The target was a DUF4426 domain-containing protein from Spongiibacteraceae.

Target sequence: MFRKLLFLVALAFGNLAVAQPDTTKVFGDYDVHYSVLNSTFISPTVAQTYGIVRGKDRALINIAVRQRLERGETRAKKSMVSGSSSDLIHSAPLNFTEIVEQDAIYYIAELRFNNKELRTFTISIQPDANIAPYTLKFNKTLYFN

Starting minibinder sequence: SALAELKRLAKAIKNGSFIAFIDVIMLVQNSDLTKEEFKAFFLDMPEEDRKLLERMYDRAVRDQ

The predicted pose of the binder on its target:
């Protein structure tokens, strides 16, 4: 309830001093949107088209980088995106593929996981070759589906 | 509104958009769309696709 209320208040009142949504992190002039979903949510047809392996123990992470412009507009920003996921014992690299549709750019990586596993994601995002990369770090518990 | 965005995303999903498919998950997680409102935009899709979208909705709401 309060998370939805805070999100709605931020939308209704613009730049209020409230936390960004859990799926968005702000770095300088860039908004980074991120999410993790089970691979079984992707239809078999779409998975085949993009070479995605569907399975109960497989998930996708997506990263979208938007550059803030004047008057509240944003644009997709082609970026260097890399990273890893880890549990308590092992870290594995994430291999991101760029997907471009019209004026949207998403970076998608596949990972394997164990049921009810807490995974830590550490993602490096460099929207401009002349600036140091930003680091996005977050945790998510993953469930078989 | 969330309904207007859902209508736009549903059209894009039917046209094969991968990005719109991801965006609809985020829309469900960040709105108060009901399951019936969500389902209404996909009634013309095959049953297997509708069942998949329903499972996705249920999981997105559960993970809020």
């Amino acid at each position: 309830m309060f998370r939805k209320l805070l999100f709605l208040v931020a939308l209704a009142f613009g730049n209020l001093a409230v936390a960004q949504p859990d799926t968005t992190k702000v770095f300088g002039d860039y908004d980074v949107h991120y999410s993790v979903l089970n691979s079984t949510f992707i239809s078999p047809t779409v998975a085949q088209t993009y070479g995605i392996v569907r399975g109960k123990d497989r998930a996708l992470i997506n990263i979208a980088v938007r550059q803030r412009l004047e008057r509240g507009e944003t644009r997709a920003k082609k970026s260097m995106v890399s990273g890893s996921s880890s549990d308590l014992i092992h870290s594995a690299p994430l291999n991101f593929t760029e997907i471009v549709e019209q004026d949207a750019i998403y970076y998608i990586a596949e990972l394997r996981f164990n049921n009810k596993e807490l995974r830590t994601f550490t993602i490096s995002i460099q929207p401009d070759a002349n600036i140091a990369p930003y680091t996005l770090k977050f945790n998510k518990t993953l469930y078989f589906n | 509104s969330a309904l207007a965005e859902l209508k736009r995303l549903a059209k894009a999903i039917k046209n094969g958009s991968f990005i719109a498919f991801i965006d609809v998950i985020m829309l469900v997680q960040n709105s108060d769309l009901t399951k019936e409102e969500f389902k209404a935009f996909f009634l013309d899709m095959p049953e297997e696709d509708r069942k998949l979208l329903e499972r996705m909705y249920d999981r997105a709401v559960r993970d809020q």

All structures and outcomes reported here were computed, and none was measured.

## Mutant 1: F18D and R59K

Binder F18, on helix 2, sat among target I42, V46, Y50, I52, L60, I99 and I108. Binder R59, on helix 4, hydrogen-bonded to target N38 and lay against F41 and Y143. The double substitution underperformed the starting design in silico and gave no reliable binding mode. Burying a carboxylate in a hydrophobic pocket was the likely problem, although the lysine may have contributed.

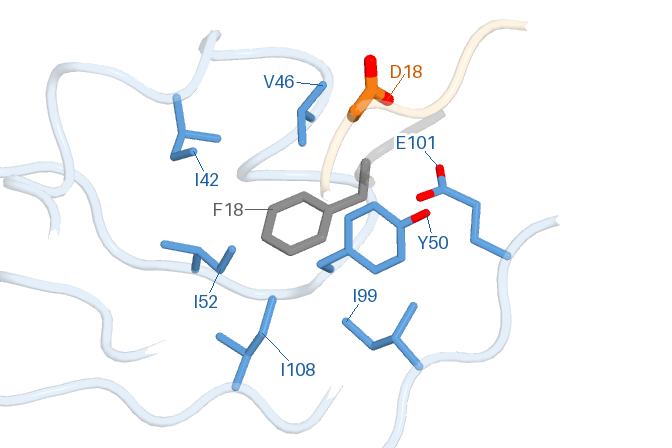
F18D, with the old side chain in gray, the new one in orange and target residues including I42, Y50 and I108 in blue. Each close-up shows one of several predicted models, with close polar atoms joined by dashes; the text follows the consensus of the predictions, so the two can differ.

## Mutant 2: D23N and R55K

Binder D23 hydrogen-bonded to target Y106, while binder R55 only grazed target F41. Together, these substitutions were predicted to diminish binding, so the starting design was kept. The mutant could not be placed on the target with confidence, leaving the cause unresolved.

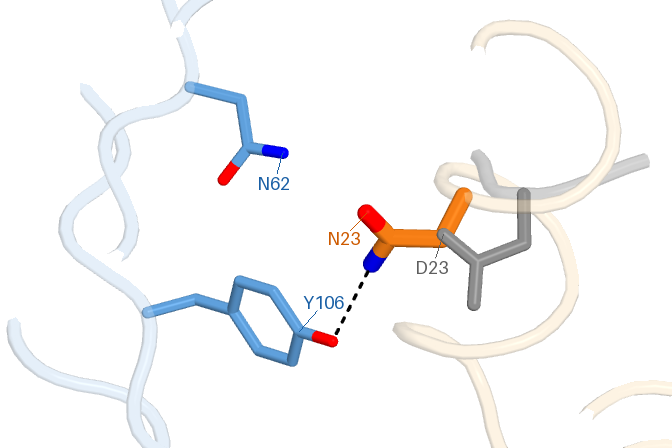
D23N beside target N62 and Y106.

## Mutant 3: F18L and Q64H

This mutant changed binder F18, in the hydrophobic pocket, and the terminal Q64, which had no stable partner. It outperformed the starting design in silico and became the best design so far. In a shifted pose, L18 retained target I42, V46, Y50, I52 and I108, along with a backbone hydrogen bond to E101. Binder F21 reached target S43, while binder R59 lost its bond to target N38. Leucine plausibly fitted the pocket well, but its effect was not separated from that of Q64H.

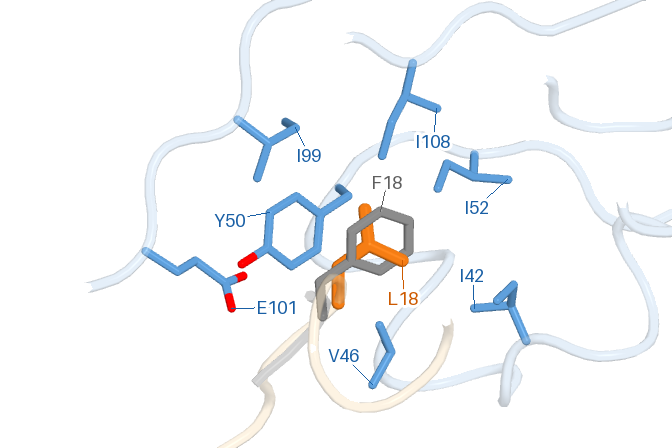
F18L among target I42, V46, Y50, I52 and I108.

## Mutant 4: S31A

Binder S31 lay in a loop without persistent target contacts. Alanine left predicted binding essentially unchanged and was not retained. Although the pose moved, the new residue also stayed clear of the target.

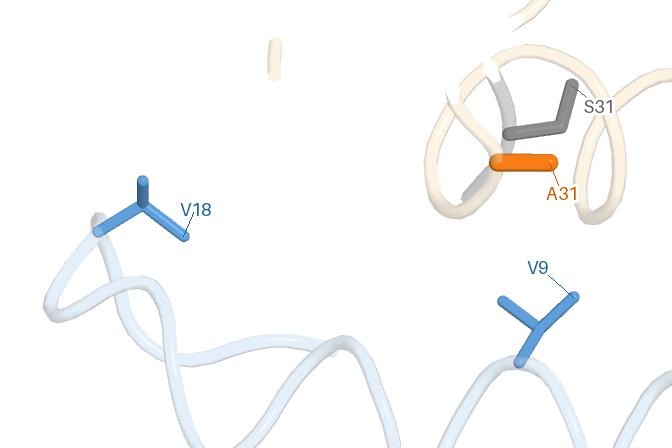
S31A with target V9 and V18.

## Mutant 5: F21Y

Binder F21 rested against target I42, S43 and V46. Tyrosine was predicted to boost binding and was carried forward. Its ring contacted target F41, I42 and V46, and it hydrogen-bonded to the S43 backbone, suggesting that the hydroxyl added a polar anchor while preserving aromatic packing. As the pose adjusted, binder E5 met target F7, binder M26 met target H33, and binder R59 recovered its bond to target N38.

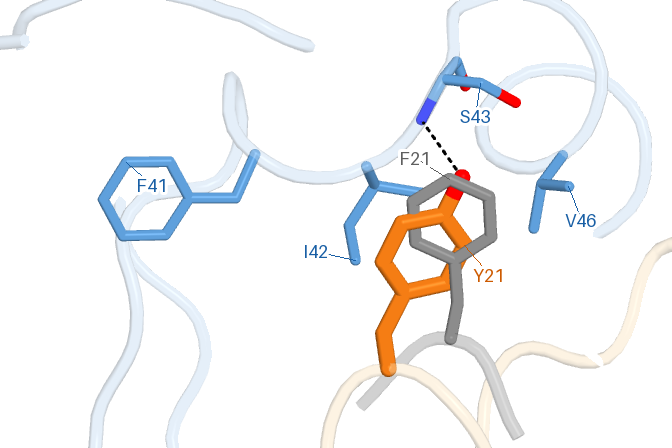
F21Y beside target F41, I42, S43 and V46.

## Mutant 6: D23W

Tryptophan replaced binder D23, the hydrogen-bond partner of target Y106. The mutant underperformed the best design so far in silico and was dropped. W23 still bonded to Y106 and also lay against it, but the pose changed, separating binder I22 from target I108 and binder E5 from target F7. The bulky ring may have unsettled helix 2.

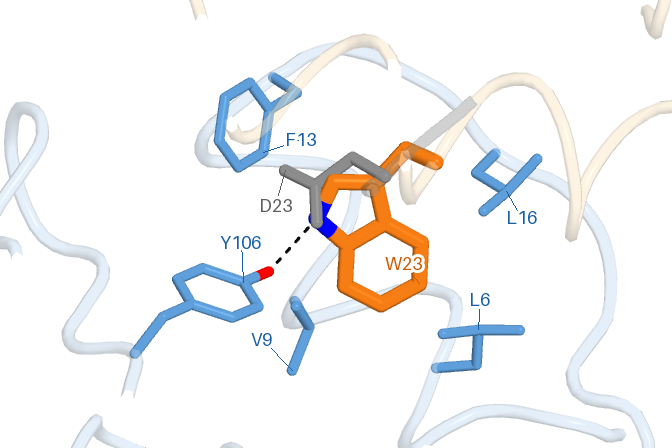
D23W with target L6, V9, F13, L16 and Y106.

## Mutant 7: D32W

Binder D32, another loop residue, had no lasting contact with the target. With tryptophan there, the design performed about equally in silico, and aspartate was kept. W32 likewise found no stable partner, and binder E5 lost target F7 at no evident cost.

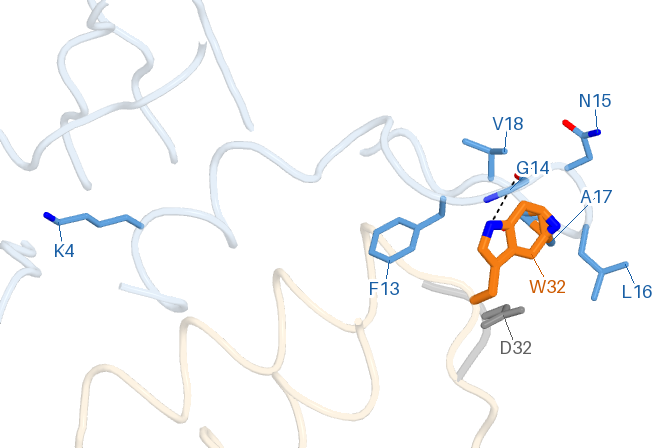
D32W with target K4 and the stretch from F13 to V18.

## Mutant 8: I19Y

Binder I19 nestled against target I99, E101, A104 and Y106. The substitution was predicted to diminish binding and was not kept. Tyrosine retained only E101 and Y106 of these. Binder L18 also lost its backbone bond to target E101, and binder I22 lost target Y106. The site apparently suited a compact, branched side chain better than a long aromatic one.

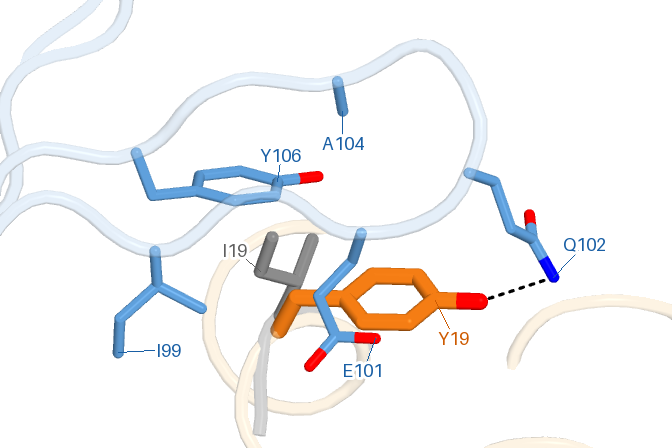
I19Y beside target I99, E101, A104 and Y106.

## Mutant 9: M56F

Binder M56, on helix 4, leaned on target F41. The phenylalanine mutant underperformed by a wide margin in silico and was discarded. F56 still touched F41, but the binder repositioned. Its Y21 and I22 gained packing with target S43 and L37, whereas its E5, M26 and R59 lost their respective interactions with target F7, H33 and N38. A rigid ring probably could not adapt to F41 as flexible methionine did.

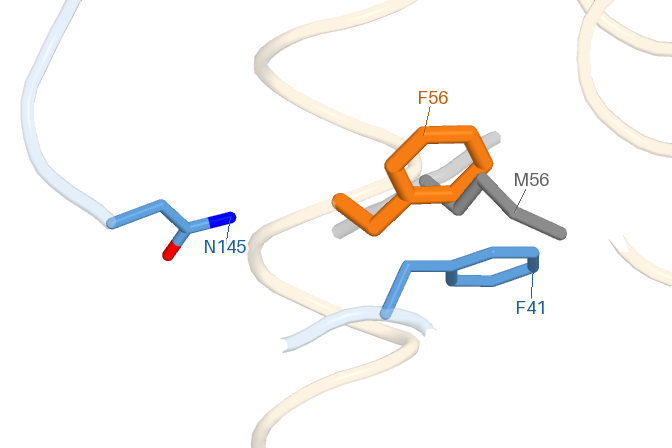
M56F with target F41 and N145.

## Mutant 10: D32F

Phenylalanine replaced binder D32, which did not consistently touch the target. This was predicted to diminish binding, and the best design so far stood. F32 engaged target R3, F7, A19 and Q20 in an altered pose. Despite some new packing along helix 2, binder Y21 lost target F41 and its bond to the S43 backbone. Since tryptophan had been tolerated here, the rearrangement was a likelier cause than bulk or loss of charge.

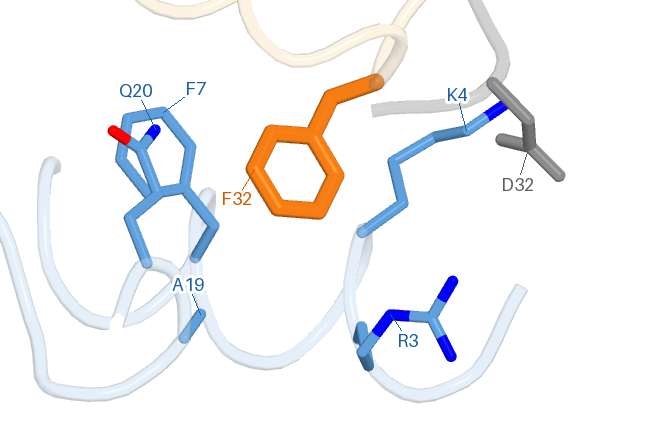
D32F with target R3, F7, A19 and Q20, the old binder overlaid on the new pose.

## Mutant 11: S31T

Binder S31, still without a regular target partner, was changed to threonine. Predicted binding hardly moved, and serine stayed. Like alanine, threonine formed no persistent contact, consistent with a position outside the interface.

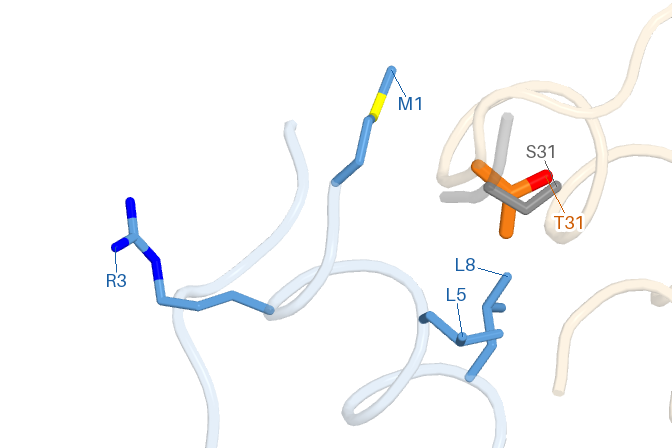
S31T with target M1, R3, L5 and L8.

## Mutant 12: L52G

Binder L52 made only glancing contact with target T40, F41, R54 and N145. The glycine mutant outperformed the best design so far in silico and replaced it. G52 merely brushed T40 and F41, but the pose shifted. Binder E48 formed a salt bridge with target R54, and binder I22 and R55 gained target L37 and F41, respectively, while binder E5 lost target F7. Glycine usually destabilizes helices, but removing the side chain may have let helix 4 settle more favorably.

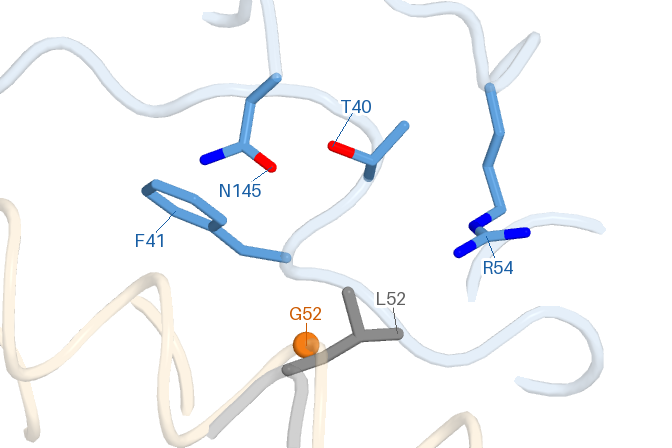
L52G near target T40, F41, R54 and N145.

## Mutant 13: Y21K and D49H

Binder Y21 contacted target F41, I42 and V46 and hydrogen-bonded to S43, which binder D49 also touched. The pair of substitutions was predicted to diminish binding sharply and was rejected. No dependable pose emerged. Exchanging an aromatic ring for a charge on this largely nonpolar surface was a plausible cause, though D49H was not tested separately.

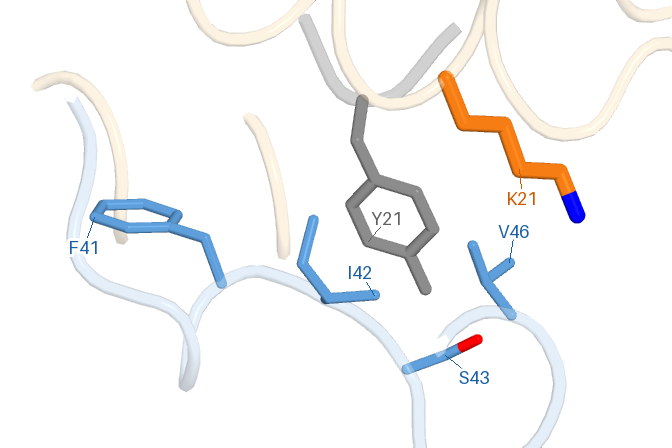
Y21K beside target F41, I42, S43 and V46.

## Mutant 14: R55Q and H64R

Binder R55 lay against target F41 and hydrogen-bonded to N145, but sat close to the positive charge of target R54. Binder H64 had no stable contact. The double mutant outperformed in silico, and both substitutions were carried forward. Q55 preserved the F41 and N145 interactions, and binder M26 gained target Y106. Relief of charge repulsion was a reasonable explanation, although R64, which remained unengaged, could not be excluded.

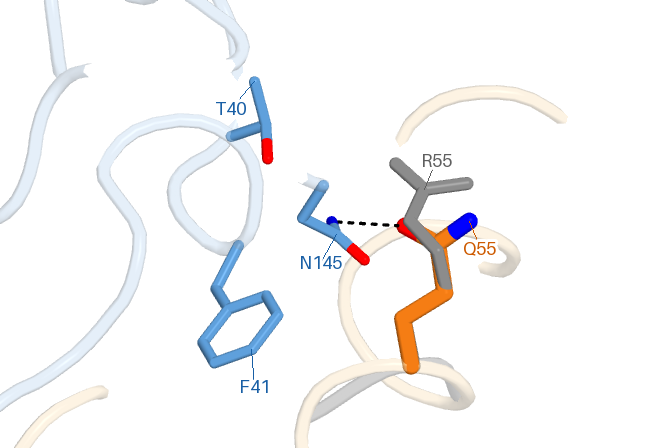
R55Q with target T40, F41 and N145.

## Mutant 15: Q29L

Binder Q29 lightly touched target T23. Leucine made no appreciable difference in silico and was not adopted. It stayed just as peripheral, which may explain the result, while binder D49 gained target S43 and binder M26 lost target Y106.

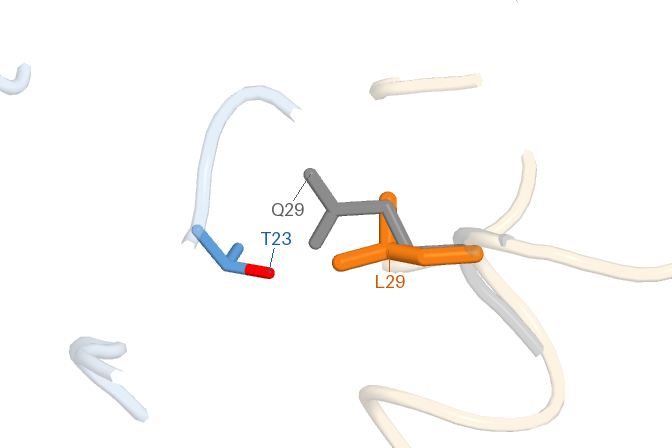
Q29L near target T23.

## Mutant 16: I25F

Binder I25 rested on L37 in a target strand. Phenylalanine was predicted to boost binding and was retained. Its ring spanned target S35 and L37, and binder M26 exchanged target Y106 for T23, H33 and S35, although binder I22 lost target L37. The broader side chain probably covered the strand more fully.

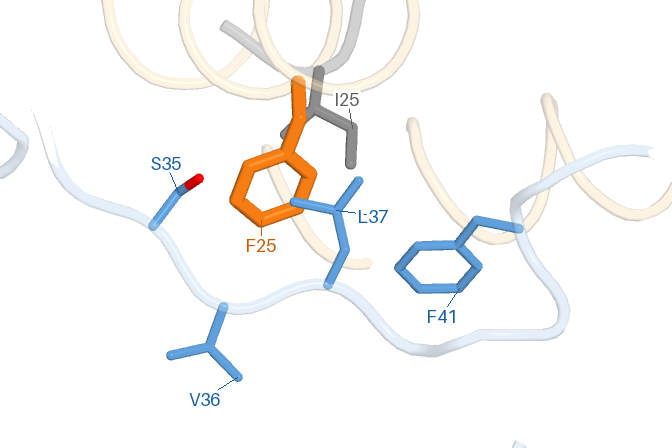
I25F beside target S35, V36, L37 and F41.

## Final design and interface preferences

Mutant 16 was the best overall and far outperformed the starting design in silico, with a confidently predicted interface. Its net substitutions were F18L, F21Y, I25F, L52G, R55Q and Q64R.

Final sequence: SALAELKRLAKAIKNGSLIAYIDVFMLVQNSDLTKEEFKAFFLDMPEEDRKGLEQMYDRAVRDR

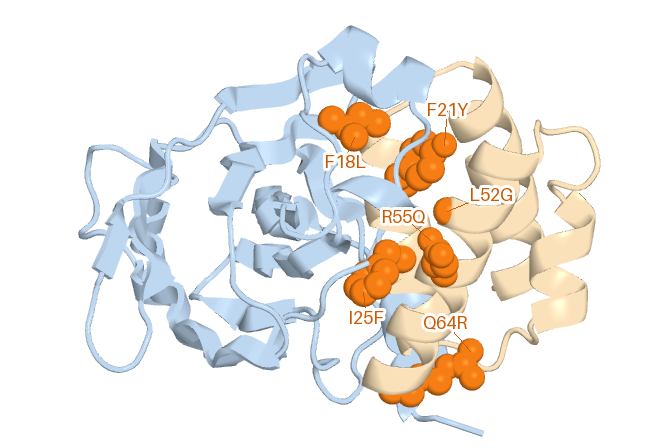
The final complex, with the target in pale blue, the binder in pale orange and side chains that differ from the start as orange spheres.

On binder helix 2, the predictions favored a hydrophobic residue such as leucine at 18 for the pocket around target Y50, and compact isoleucine at 19. They preferred tyrosine at 21, bonded to the target S43 backbone, and phenylalanine at 25 over target S35 and L37. Binder I22 and M26 extended this packing, and binder S17 and D23 supplied hydrogen bonds to target E101 and Y106.

On helix 4, the favored arrangement combined glycine at 52 with neutral Q55, flexible M56 and R59 around target F41. Acidic binder residues E48 and D63 paired with target R54 and K140.

The predictions argued against tyrosine at binder position 19, tryptophan at 23, and phenylalanine at 32 or especially 56. Charges at 18 and 21 also appeared unfavorable, though they were tested only in double mutants. The substitutions tried at 29 and 31 offered no predicted benefit.